Side-chain substitutions in a minibinder against FabG

The target was the 3-oxoacyl-[acyl-carrier-protein] reductase FabG.

Target sequence: MNTLTGKTALVTGASRGIGRASALALARAGAQVLVHYSSGAQEADAVVAEIRQAGGKADKIAADLRAAEGPHLLAQRTRAIIGDRLDILVANAGISGAATIEETTVEHFDNLFAVNVRAPFFLVQQLLPVMCKGSSIVLLSSLAAHAALGTLSAYAATKGAIDTLVKHFAAALGERGIRVNAVAPGVVPTDMSSFAKTDAGRNFAIGIQALKRMAEPDDVGTAVAFLASEDARWITGDTLHVDGGSKL

Starting binder sequence: SDELAEEFEELAEQFLEENGLTQEDLLSDEPNEATGLTAWDIFSKFLTYMVKQGANVDKFQDEFQI

Co-folded model of the target and the binder:
């Protein structure tokens, strides 16, 4: 069933991982998908080609979201391709980084916030003029925002900020009929992960989950597509945990 | 890559040996009777261990999202 037929979507960080899986899930449901990337042009080409080979519509868009004006440029380029209507925004682009509290530098901290918090904030801001009643915004939170995990304190703070932004954006945009939610994944290996091939890697991830298999990016991508759809029309302001029951 | 997988496995084996843990301890729903550590605690300690051993975190961050 093509529940998103006639809808347009922008997915940031869509050349790999959860972003790619989200782009593919949206396209399978019938959406036209704009595949944002920063440095992975060949990977973005592959995602676009896969969507087009399945009969869908897709294009790629480059933007460096570490740059202060990156979200503004991305919004401008998005409008140049789709015109006046964006139905779905998946603000998935993000960076991670591990450092102890003692070793976290100001530069490391600032880079995390620039990409994980500033970029989605201003991307939403800059795309609001082309969003309408029925539009859906999906942000990316994390399991790390909800329980302490190793050396992820600065990263986790950015995802806690996302959880907060979801509430404030949903409240402000609800009168326009725009929904705003997040997904909070657990450990999700990339499509080409060497980590997932090792016994240790599998056991670390599976050991913290109620569901005892490795997650795949599509486990999250289908949840993103659900939140984007009319089946989620009464869900706004919430962070959906998509983590196989991690840290229960 | 096979090289990253080998590096990861060696680091994990070293971590487990230094802490008196086994692969089975990573999967337990119960706190370990000898150490008191849950699977969550062990995973969290391993992430810290990787940073302290000078593991190239940039290489591993491309392997998964959390």

All structures and changes in binding were predicted by computation, and none was checked by experiment.

The first trial, V51Y/F64M, was strongly favored by the calculation over the starting binder. Binder Val51 had rested against target Ala98 and Thr151. The larger tyrosine kept both, reached Ala99, Thr100 and Glu103, and hydrogen-bonded to the glutamate. Binder Met64 retained the phenylalanine's contacts with target Val187 and Phe195 and added a main-chain hydrogen bond with Val188. The tyrosine's broad ring and polar tip offered a plausible explanation, although neither substitution was tested alone. This design became the reference.

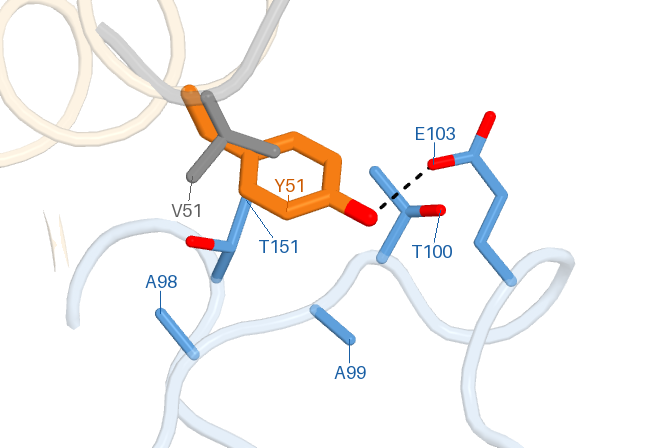
V51Y beside target Ala98, Ala99, Thr100, Glu103 and Thr151, with the old side chain gray, the new one orange and target residues blue. Only one of the repeated predictions is pictured each time, with dashes for its possible hydrogen bonds; some don't hold up in repeat predictions, and the text doesn't count them.

The second trial, A5L/L27W, gave a large predicted loss against the reference. Binder Leu5 extended beyond the alanine's contact with target Ser194 to Lys197 and Thr198. Binder Trp27 stayed on target Asn203 and Ile206 and gained a hydrogen bond to the asparagine. Elsewhere, however, binder Phe8 left target Phe204, and binder Glu63 lost hydrogen bonds to target Ser193 and Ser194. The added bulk may have shifted the binder, and the pair was discarded.

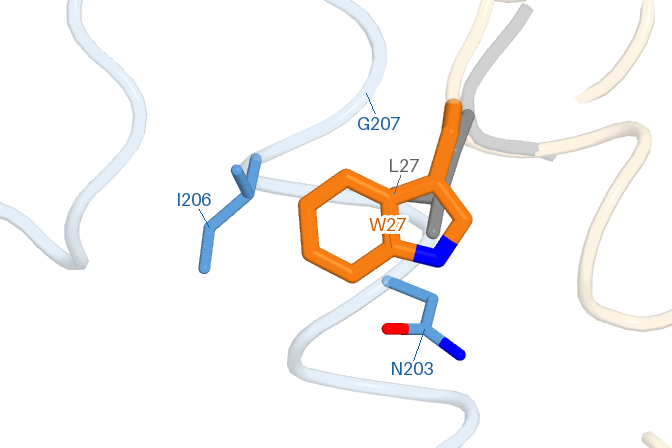
L27W with target Asn203, Ile206 and Gly207.

In the third trial, D58A was predicted to stabilize the complex. Binder Asp58 had hydrogen-bonded to the backbone of target Ala98, whereas alanine only grazed Ser96, Gly97 and Ala98. The contacts did not explain the gain; possibly the bond had not repaid the cost of stripping water from a carboxylate. Ala58 joined the reference.

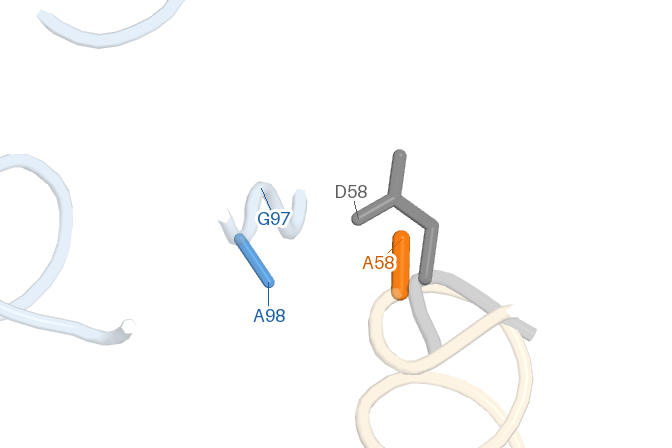
D58A with target Gly97 and Ala98.

The fourth trial introduced Q61M, and the variant was predicted to bind more weakly. Binder Gln61 had lain against target Ser96 and Leu152 while hydrogen-bonding to the backbone of Gly97. Methionine kept the packing and reached target Tyr155, but had no amide to make that bond. Binder Phe8 also lost target Thr198 and Ala200. Extra nonpolar contact apparently did not compensate, and glutamine was retained.

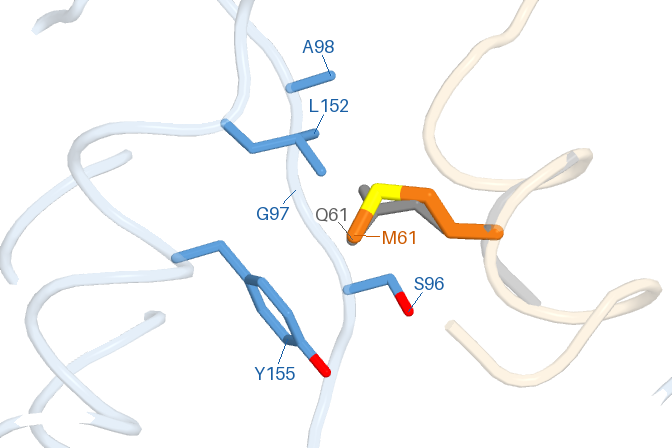
Q61M among target Ser96, Gly97, Ala98, Leu152 and Tyr155.

L27V, the fifth trial, left predicted binding essentially unchanged. Binder Leu27 had touched target Asn203 and Ile206, and the shorter valine touched Asn203 and Gly207. The site seemed to accept either aliphatic side chain, and the reference kept leucine.

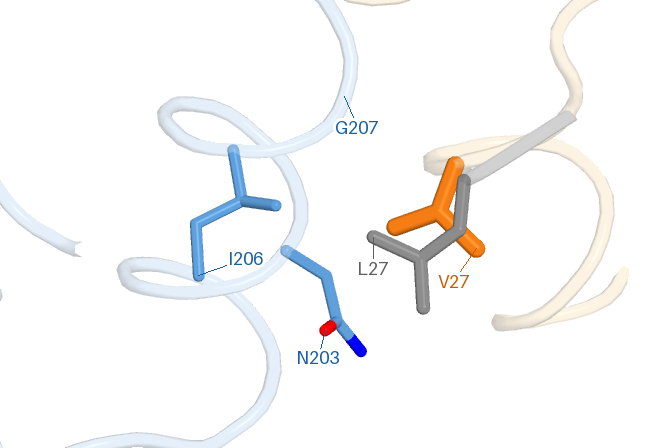
L27V with target Asn203, Ile206 and Gly207.

The sixth trial, F15Y/F60H, was strongly disfavored by the calculation. Binder Phe15 and Phe60 had met target Phe204 and Phe195, respectively, and neither replacement held a lasting contact with the target. More polar rings probably suited these hydrophobic partners poorly, though the loss could not be divided between them. Both binder phenylalanines stayed.

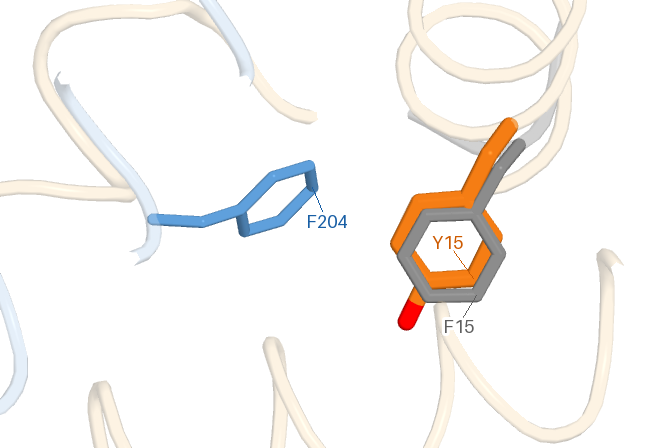
F15Y with target Phe204.

With L26K, in the seventh trial, the design was less likely to bind, by the model. Binder Leu26 had covered target Asn203 and Phe204, while lysine found no stable partner on the target. The hydrogen bond from binder Gln23 to target Asn203 also disappeared. A charged side chain presumably preferred water to this partly aromatic surface, and it was not adopted.

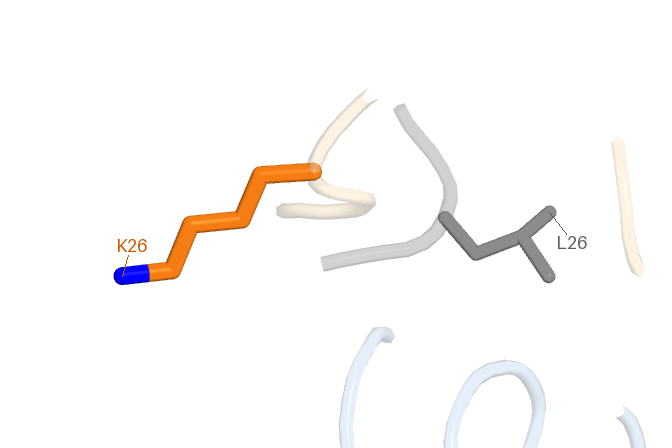
L26K, with the old binder laid onto the new pose and no target residue near enough to be drawn.

The eighth trial, E24A/Q61M, was predicted to destabilize the complex. Binder position 24 had no persistent target contact as either glutamate or alanine. Binder Met61 again exchanged the hydrogen bond to target Gly97 for contact with Tyr155. Since Q61M alone had fared similarly, it could account for the result without any effect of E24A. The reference was unchanged.

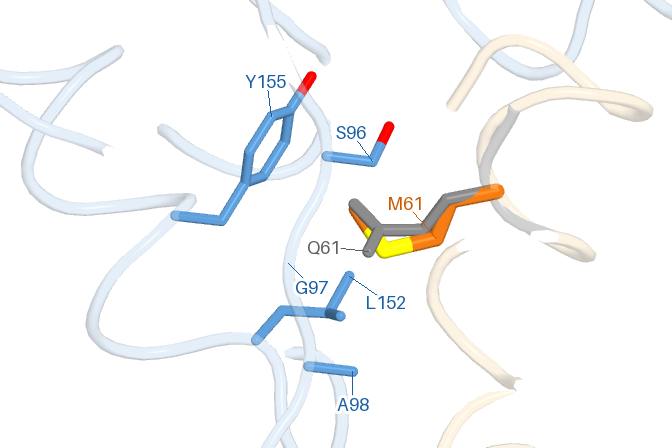
Q61M with target Ser96, Gly97, Ala98, Leu152 and Tyr155.

The ninth trial, A39P/I42M, produced a predicted gain. Binder Pro39 sat against target Gly207 as alanine had, and binder Met42, like isoleucine, only brushed target Phe204. The contacts therefore gave no explanation. Proline may have stiffened the beginning of the binder's third helix, but its contribution was not separated from that of methionine. Both were carried into the reference.

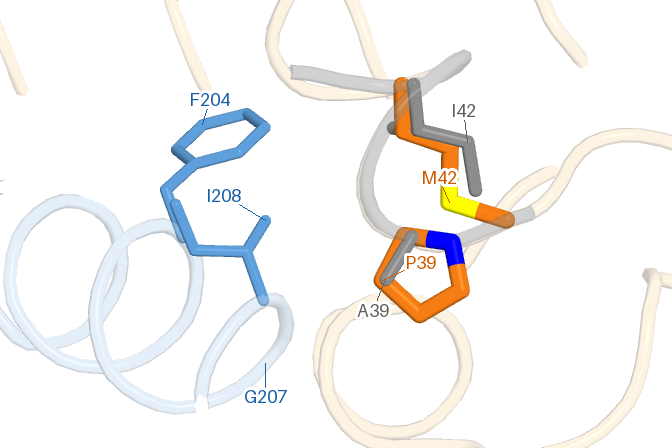
A39P/I42M with target Phe204, Gly207 and Ile208.

In the tenth trial, W40F/F43L was disfavored by the calculation. Binder Trp40 had nestled among target Leu143, Ala147, Ala148, Leu149, Ile208 and Lys247, hydrogen-bonding to the backbone of Ala148. Phenylalanine kept these neighbors but, lacking the indole NH, lost the bond. Binder Leu43 preserved the contacts of Phe43 with target Leu149, Phe204 and Ile208 but fell short of Val187. Either deficit could have mattered, and neither substitution was kept.

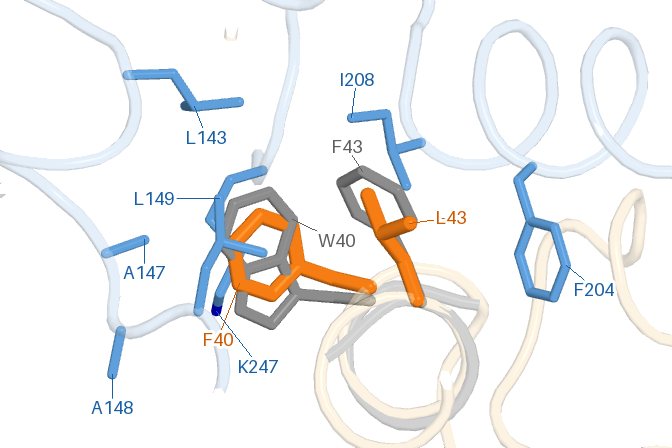
W40F/F43L among target Leu143, Ala147, Ala148, Leu149, Phe204, Ile208 and Lys247.

Q61L, the eleventh trial, brought a predicted loss. Binder Leu61 held on to target Leu152 but gave up the glutamine's contact with Ser96 and its hydrogen bond to Gly97. As with methionine, binder Phe8 slipped from target Thr198 and Ala200. The agreement between these nonpolar replacements suggested that the amide helped seat the binder, and Gln61 remained.

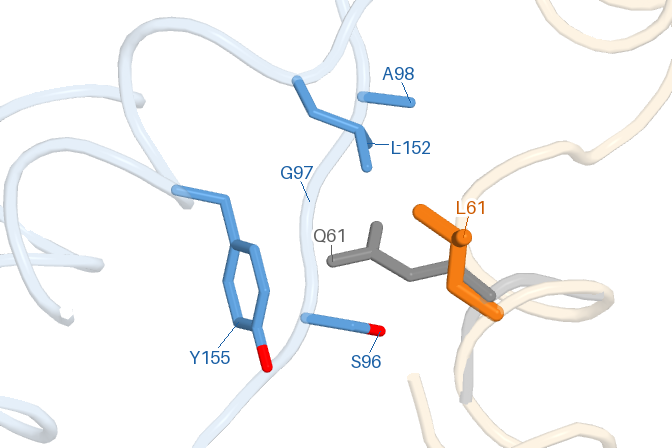
Q61L with target Ser96, Gly97, Ala98, Leu152 and Tyr155.

The twelfth trial introduced L26Y/M42L, and the variant was predicted to bind much more weakly. Binder Tyr26 met target Asn203 and Phe204 just as leucine had, and binder position 42 stayed at the fringe of Phe204. These contacts did not explain the loss. Nearby, binder Phe15 parted from target Phe204 and binder Leu27 from target Ile206, which hinted at crowding by the larger ring. The pair was dropped.

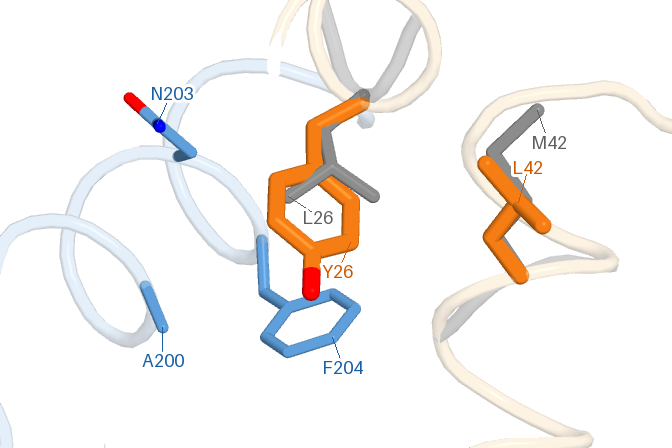
L26Y/M42L with target Ala200, Asn203 and Phe204.

In the thirteenth trial, L47G was predicted to destabilize the complex greatly. Binder Leu47 had pressed against target Leu149 and Leu152, whereas glycine merely skimmed Thr151. Removing the side chain probably left a gap in a hydrophobic cluster, and glycine's flexibility may also have loosened the third helix. Leucine was retained.

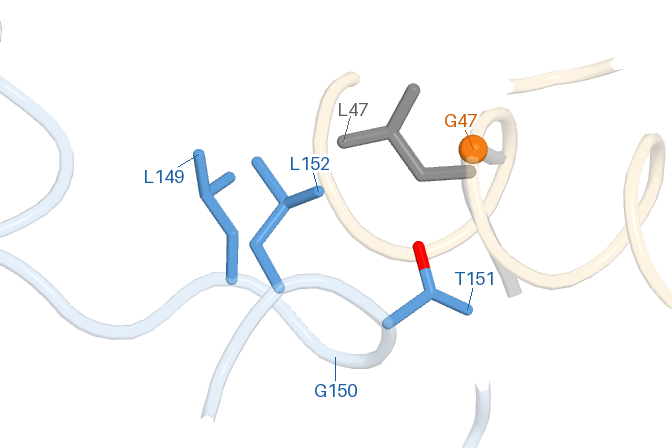
L47G with target Leu149, Gly150, Thr151 and Leu152.

The fourteenth trial, P39A/Y51V, made the design far less likely to bind, by the model. Both substitutions restored starting residues. Binder Ala39 still touched target Gly207, but binder Val51 kept only target Thr151, losing Ala98, Ala99, Thr100 and the hydrogen bond to Glu103. This supported a role for the tyrosine, although the proline was removed at the same time. The reference stood.

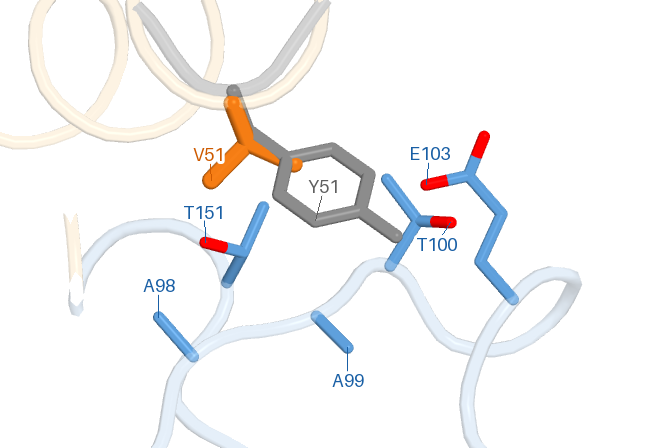
Y51V with target Ala98, Ala99, Thr100, Glu103 and Thr151.

The fifteenth trial, L4Q/L27Q, was disfavored by the calculation. Binder Leu4 had scarcely reached target Ser194, while Gln4 hydrogen-bonded to it and touched Phe195. Binder Gln27 gained a hydrogen bond to target Asn203 but lost the leucine's contact with Ile206. The new bonds, made in competition with water, may have been worth less than the lost packing. Neither substitution was adopted.

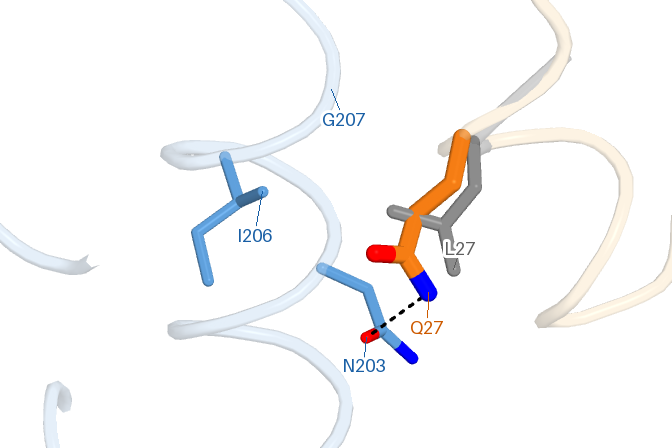
L27Q with target Asn203, Ile206 and Gly207.

The best design overall came from the ninth trial and carried A39P/I42M/V51Y/D58A/F64M. It was predicted to bind much more tightly than the starting binder, and its interface was modelled with confidence.

Final binder sequence: SDELAEEFEELAEQFLEENGLTQEDLLSDEPNEATGLTPWDMFSKFLTYMYKQGANVAKFQDEMQI

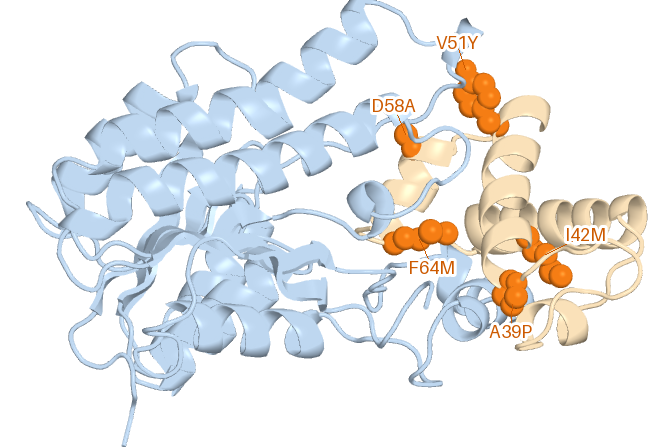
The final complex, with the target pale blue, the binder pale orange and the side chains that differ from the start as orange spheres.

Against FabG, the predictions favored a hydrophobic face on the binder's third helix: Trp40 and Phe43 against target Leu149 and Ile208, and Leu47 against target Leu149 and Leu152. Binder Phe8, Phe15 and Leu26 supplied nonpolar cover for target Phe204, while binder position 27 accepted leucine or valine. The preferred polar groups combined packing with a specific hydrogen bond, from binder Trp40 to the target's Ala148 backbone, Gln61 to its Gly97 backbone, and Tyr51 to its Glu103. Alanine was preferred to aspartate at binder position 58, whereas Tyr51 with Met64, and Pro39 with Met42, were supported only in combination.

The calculations disfavored a lysine at binder position 26, glycine at 47 and nonpolar replacements at 61. Among paired substitutions, they disfavored more polar rings at 15 and 60, smaller side chains at 40 and 43, and greater bulk at 5 and 27. A new hydrogen bond or contact was often not enough for a predicted gain when established packing was lost along with it.